A lone aspartate stands at the entrance to a short, hydrophobic strand in the DUF2520 domain-containing protein from Leeuwenhoekiella. In the starting nanobody, a CDR3 lysine formed a salt bridge with it, and the residues that followed paired their backbone with the strand. All structures and binding outcomes described here were predicted by computer, and none was measured.

Target sequence: MQFVAGRSREKLVAFQSFANTTMQLSALGQSDIILIAVSDDSIAQVAAEIPETNALIVHTSGSTSLEVLEPRERIGVFYPLQTFSKNKELNYKKIPFLIEVKIEEDLQLLSKLTHALQAEHFRMNSKERAAYHLAAVFSNNFTNHILTESETLCEQHRISFQLLKPLLEETIEKAFEKGPENSQTGPAKRNDSKTIEKQLAALQTTEQKDLYTTLTKAIQKHYER

Starting nanobody: EVQLLESGGGEVQPGGSLRLSCAASGFTFSLAAMSWYRQAPGKQREWVSTISVSGITEYAESVKGRFTISRDNAKNTLYLQMSSLRAEDTAVYYCAKSITIIIPGGGYIYAPLYWGQGTLVTVKP

Computed backbone of the complex, before any changes:
């Protein structure tokens, strides 16, 4: 949650460099949309401090319900799903936004905002966003930890982690081209017990061995079916 | 509905000056923060300057000291006075009405929602 929320705020701030850290919310001018880009714990308090307004008020949290903005009527969610590297050059990607509104007509206004940001949007309610977040934990956070273990192995053997970059890029490309299920290879899928035993014996810590065994068994069980 | 109409673009020599105008309608102009953006050929649209409801101005580093944003609330008009123009200032310039983004620390920033059609500024090389 923190990673996704943090990257969405960073991205939105990059579109506008004007900030006034001394401005009181009571001095807000007329706005079509007031977007609350604060920590999840602060959303309800900040929403309550906004003066009476006809603006559509939205927050940017994937895990926070639309209802925290009540009793206001024109409310919604505008949750950016960050999926890109900070060091991109010519390979720009549109940032997808997961959106929700209480009043159907306000969807047009959020659509206009995503177009102004050169982004795509998808409508998702709170339950759908929670399920998507759990999937993102697997696809992003756990993947990064596996990359950390891969980097550790490279360092232990004086191999550059950077040599793995083309392989990892191909892994992701094939996962989206053919589906992850149809892209799996390696000793777990082939039930190559000799290779598995050798690799397990080469790991230095109980934590590495447990992770290796857990993933090996998960892959073997999946392809047993 | 919200309408923004830019004018005042044209061709100019390096070191020259232009004044852009944006006629606004369909909202209470004096209560809205307003901005200028520009898009050079083959590049992304970039922020140039913003003026708040209270008249506080901010500028992109690339234009500080050369450009001045101002507003005339009686005429519902936003201005950009450009001086010391350079070839890299060649772009289509857009007037924008902004939304409010509340950030941690009790402040806020602006982002664009509505744009005009733009006015072309060409600075000869």

Numbering runs sequentially along each chain and follows no antibody scheme. Each candidate changed only the binder and was compared with the template, the best design up to that point.

## Candidate 1: I56K+E58Y+Y108P

The binder's I56 and E58, in CDR2, had no lasting contact with the target, while Y108 in CDR3 lay against target M23 and L28. Predicted binding was far weaker, and no reliable pose emerged. Proline lacks an aromatic ring and a backbone NH, so it may have unsettled CDR3, although the changes could not be separated.

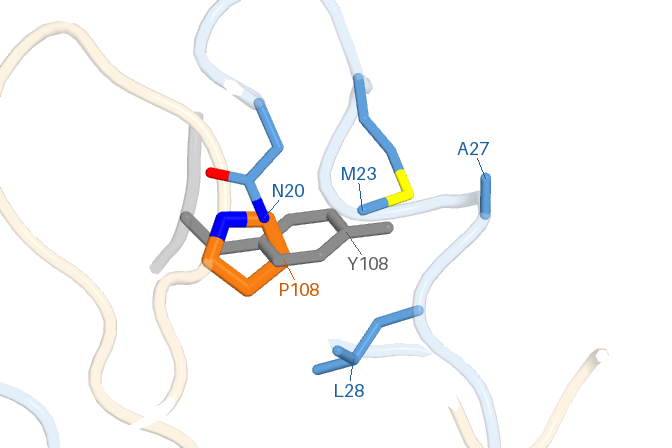
Y108P near target M23 and L28, with the old side chain gray, the new one orange and target residues blue. Only one of the repeated predictions is pictured each time, with dashes for its possible hydrogen bonds; the description keeps to bonds found in a majority of the models.

## Candidate 2: I99M

In CDR3, I99 rested on target I33 and L113. Methionine came out about level in the prediction and was not kept. It held both contacts and reached target L35, suggesting that either hydrophobic side chain suited this patch.

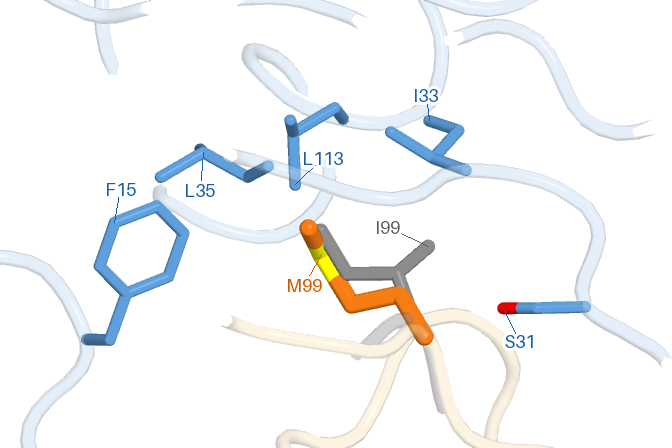
I99M beside target I33, L35 and L113.

## Candidate 3: V53S

V53 in CDR2 only grazed target G29. The serine variant was predicted to bind more tightly and became the template. S53 touched target Q30 and hydrogen-bonded to its backbone. The pose shifted, and binder T100 met target L28. A small hydroxyl-bearing side chain probably suited this loop's polar backbone better than valine, whose side chain cannot hydrogen-bond.

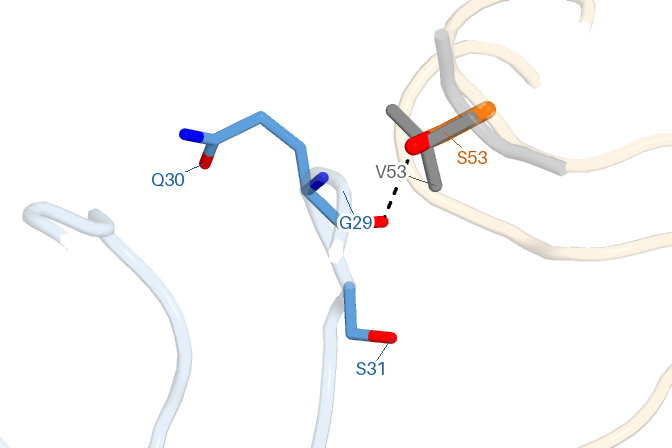
V53S near target G29, Q30 and S31, with the old binder laid onto the new pose.

## Candidate 4: G26E+I103R+Y114F

G26 in CDR1 made a backbone hydrogen bond to target K112. In CDR3, I103 brushed target L12, A37 and V38, while Y114 hydrogen-bonded to the backbone of target K112 and leaned on A116. The candidate came out ahead in the prediction, and all three changes entered the template.

E26 kept the backbone bond, R103 hydrogen-bonded to target T22, and F114 settled against target K112, L113 and A116. Either the added bond or the broader nonpolar contact could have helped, but this comparison alone could not assign credit.

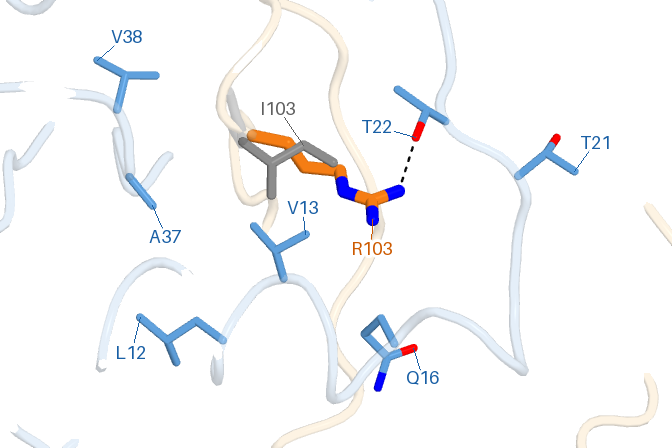
I103R with target L12, T22, A37 and V38.

## Candidate 5: F114Y

The binder's F114 covered K112, L113 and A116 on a target helix. Restoring tyrosine was predicted to weaken binding, so phenylalanine stayed. Y114 regained its bond to the backbone of target K112 but packed only against A116, and the pose shifted. Accommodating the hydroxyl probably cost more in hydrophobic packing than the hydrogen bond repaid.

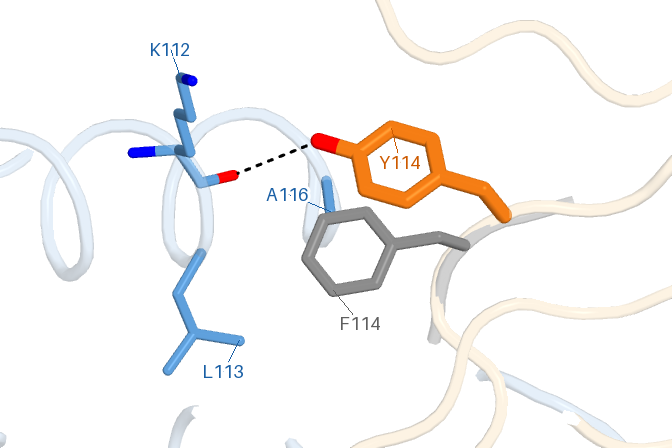
F114Y against target K112, L113 and A116.

## Candidate 6: I102L+G106L+L113V

In CDR3, I102 sat among target L25, I34, I36, V46 and I50, pairing its backbone with L35 and A37. Binder G106 skimmed target L25, and binder L113 touched target F15, L113 and L117. The candidate fell far behind in the prediction.

L102 and V113 retained their partners, while L106 added backbone pairing with target L25 and contact with E49. The contacts therefore did not explain the loss. Leucine's different branching at 102, or strain from its bulk at 106, might have contributed.

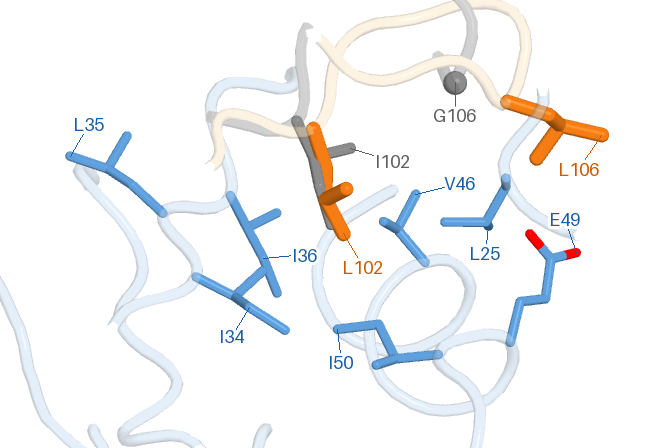
I102L+G106L among target L25, I34, I36, V46, E49 and I50.

## Candidate 7: G107V+Y108L+P112Q

Within CDR3, G107 lay at the edge of target T22 and M23. Binder Y108 paired its backbone with target M23 and contacted M23, Q24, L25 and L28, while binder P112 rested on target F15 and Q16. This combination was predicted to bind far more weakly.

In a shifted pose, V107 had no stable partner, L108 kept only target L28, and Q112 merely grazed target M1 and F18. Lost packing at both 108 and 112 was a plausible cause.

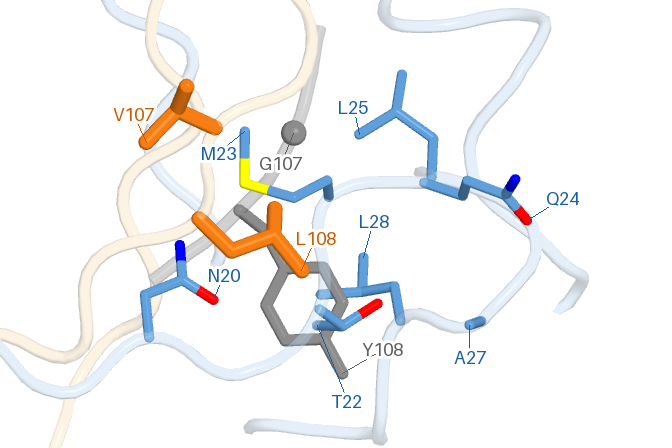
G107V+Y108L near target T22, M23, Q24, L25 and L28.

## Candidate 8: Y108H

Here the binder's Y108, which spanned target M23, Q24, L25 and L28, was changed alone. Predicted binding was much weaker. H108 touched only target L28, and the backbone pairing with M23 disappeared. The smaller, more polar ring apparently could not hold this part of CDR3 against the target loop. Losing Y108 may thus also have hurt candidates 1 and 7.

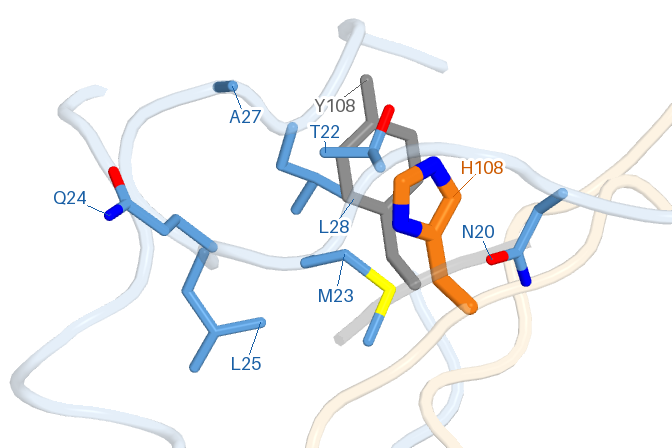
Y108H beside target M23, Q24, L25 and L28.

## Candidate 9: R103I

R103 in CDR3 hydrogen-bonded to target T22. Returning to isoleucine left predicted binding about the same, and the template kept arginine. I103 made only glancing contact with target L12, T22, A37 and V38. The bond seemed dispensable, making I103R an unlikely source of candidate 4's gain.

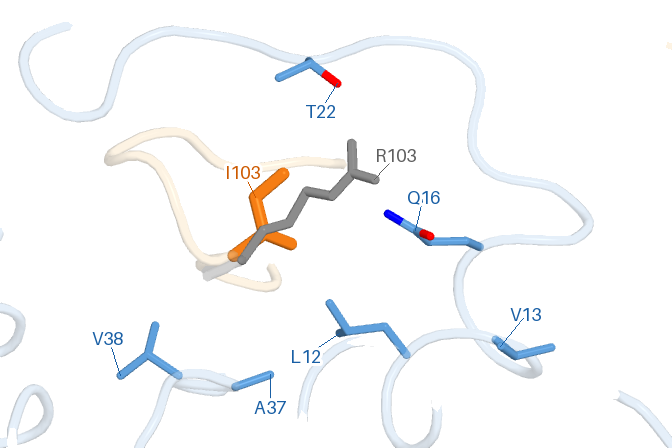
R103I near target L12, T22, A37 and V38.

## Candidate 10: R103F

The same binder arginine, bonded to target T22, was next replaced with phenylalanine. The prediction showed little difference, and the template stood. F103 scarcely reached target A37 and V38. Charged, branched and aromatic side chains had fared alike, probably because none packed closely here.

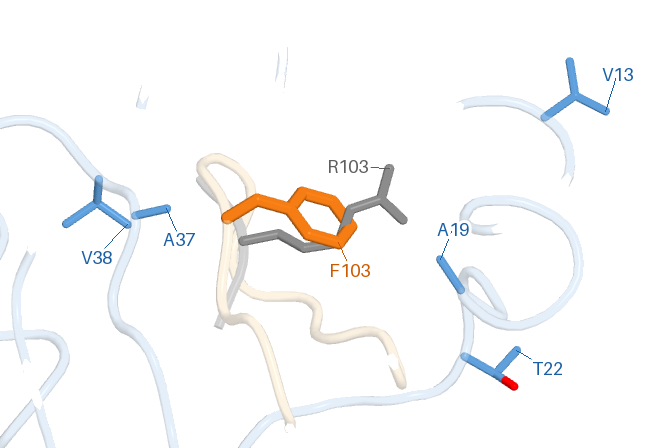
R103F near target T22, A37 and V38.

## Candidate 11: L113V

The binder's L113 contacted target F15, L113 and L117. Valine was predicted to bind about as tightly and was not adopted. It lost target F15, but binder A111 picked up that contact, perhaps compensating for the shorter side chain. This suggested that candidate 6 had suffered from its other changes or from the combination.

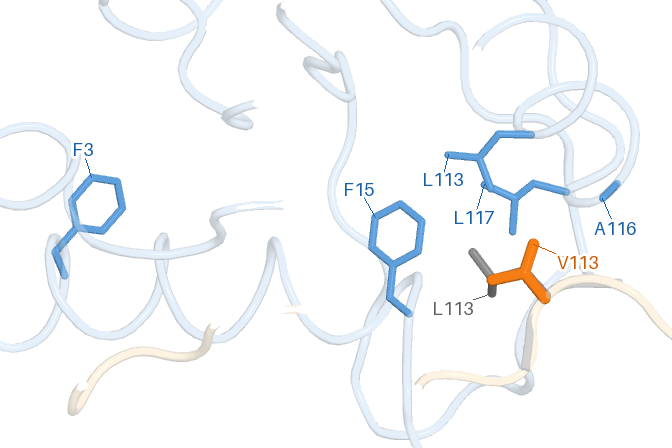
Binder L113V with target F15, L113 and L117.

## Candidate 12: L31H

L31 in CDR1 lay against target Q30 and D32, the aspartate before the strand, and paired its backbone with D32. With histidine, predicted binding hardly moved, so leucine remained. H31 kept the Q30 contact and the backbone bond, which likely depended little on the side chain.

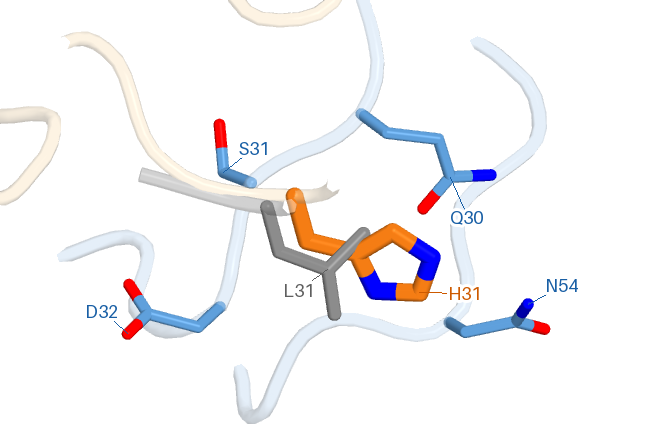
L31H beside target Q30, S31 and D32.

## Candidate 13: E26G+T100V+P112V

Binder E26 bonded through its backbone to target K112, and binder P112 sat on target F15 and Q16. T100 in CDR3 touched target L28 and I34, hydrogen-bonded to S31, and paired its backbone with I33 and L35. Together the changes were predicted to weaken binding greatly.

G26 and V100 preserved their backbone bonds. However, valine, which has threonine's shape without its hydroxyl, lost the bond to target S31, and V112 only brushed target M1, Q16 and F18. Either loss could have mattered, but no change was isolated.

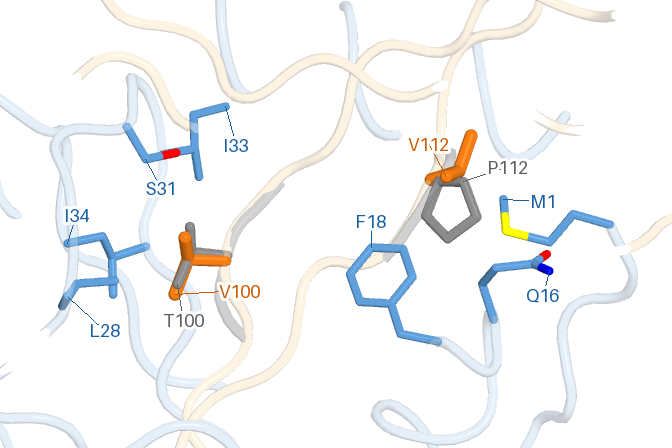
T100V+P112V with target Q16, F18, L28, S31 and I34.

## Candidate 14: I99L+T100L+R103N

Binder I99 contacted target I33, L35 and L113. Its neighbor T100 paired with the target strand and bonded to S31, and binder R103 bonded to target T22. The candidate came out far behind in the prediction and could not be placed with confidence. Since position 103 had tolerated other changes, the reshaped side chains along the strand were the likelier cause, including the loss of threonine's hydroxyl.

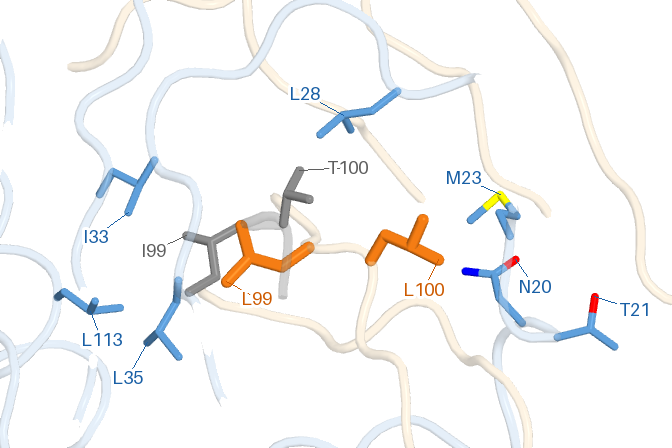
I99L+T100L laid onto the template's pose, near target L28, I33, L35 and L113.

## Candidate 15: I109S

I109 in CDR3 lightly touched target V13, T21, T22 and M23. Serine made no appreciable difference to predicted binding and was not carried forward. It sat just as loosely by target A19, T21, T22 and M23, so the isoleucine had probably contributed little packing.

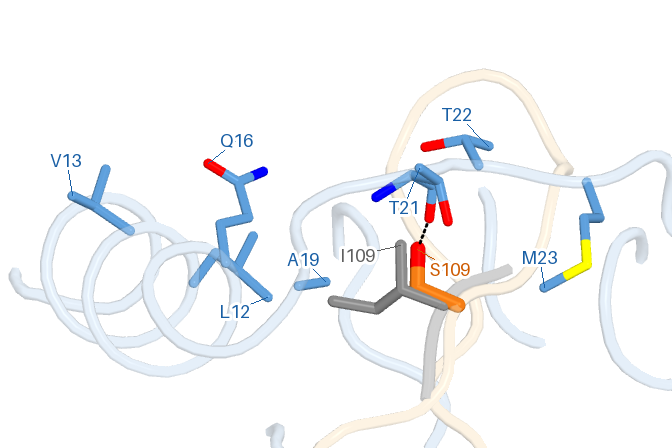
I109S near target V13, A19, T21, T22 and M23.

## Candidate 16: G106P

G106 in CDR3 just reached target L25. The proline variant finished roughly even in the prediction, leaving the template unchanged. P106 rested on target L25, and binder P104 met V38. The loop evidently tolerated a rigid residue here, though the extra contacts brought no clear benefit.

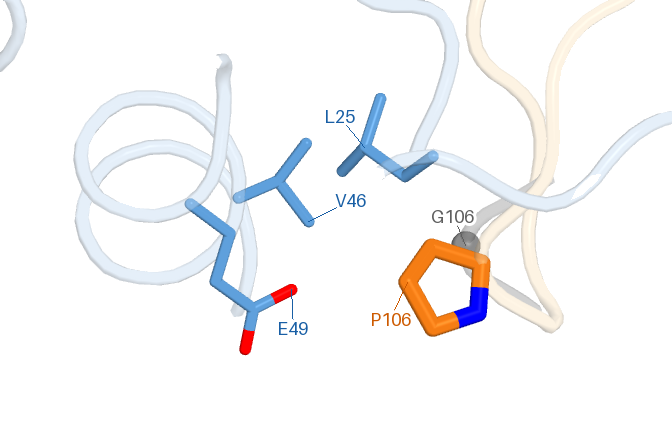
G106P with target L25, V46 and E49.

## Candidate 17: S53D+I101Y+Y110R

Binder S53 hydrogen-bonded to the backbone of target Q30. In CDR3, I101 lay on target L35 and Y110 on target M23. Predicted binding was far weaker, with no trustworthy pose to inspect. Tyrosine may have crowded the strand, or the new charges may have been poorly accommodated beside the target's backbone and methionine.

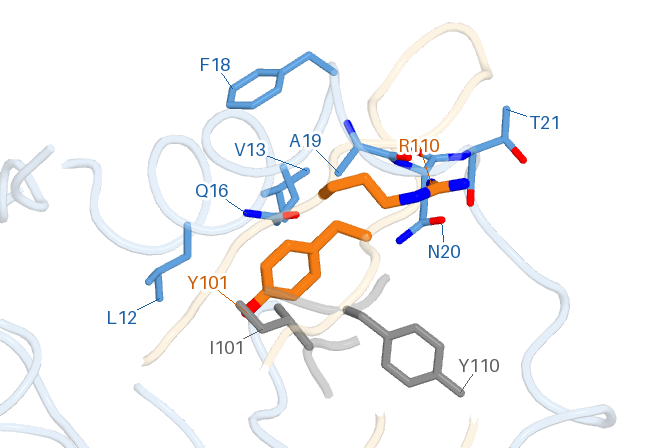
I101Y+Y110R laid onto the template's pose, near target L12, V13, Q16, F18 and A19.

## The final design and its interface

The best design was candidate 4, carrying G26E+V53S+I103R+Y114F relative to the start. It was predicted to bind far more tightly than the starting nanobody, with a confidently modelled interface.

Final nanobody: EVQLLESGGGEVQPGGSLRLSCAASEFTFSLAAMSWYRQAPGKQREWVSTISSSGITEYAESVKGRFTISRDNAKNTLYLQMSSLRAEDTAVYYCAKSITIIRPGGGYIYAPLFWGQGTLVTVKP

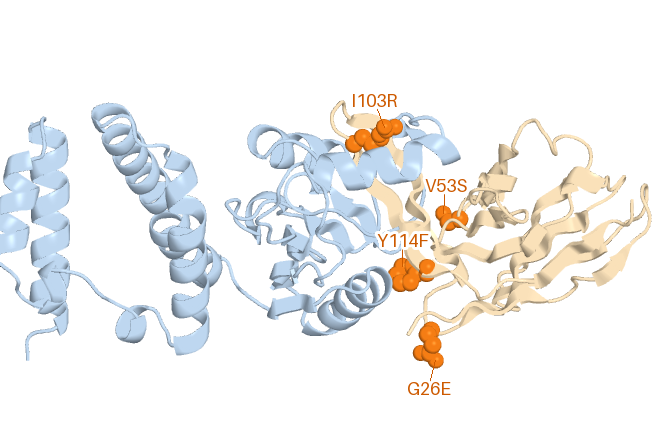
The whole final complex, with the target pale blue, the binder pale orange and side chains that differ from the start as orange spheres.

The predictions favored a CDR3 that paired its backbone with target I33, L35 and A37 through binder T100 and I102, with K97 forming a salt bridge to target D32. Hydrophobic side chains lined this stretch: isoleucine or methionine at 99, and isoleucine at 101 and 102. Binder T100, I101, I102, Y110 and P112 were replaced only in combinations, all far behind in the prediction, so keeping them looked prudent, although their individual worth remained unproven.

Single changes gave the clearest preferences: tyrosine at binder position 108 across the target loop from M23 to L28, phenylalanine at 114 against the target helix, and a small hydrogen-bonding serine at 53 beside target Q30. Binder positions 31, 103, 106 and 109 tolerated the single changes tried, and 113 accepted a smaller hydrophobic residue. The predictions argued against shrinking Y108, adding a hydroxyl to F114, or returning to a nonpolar valine at 53.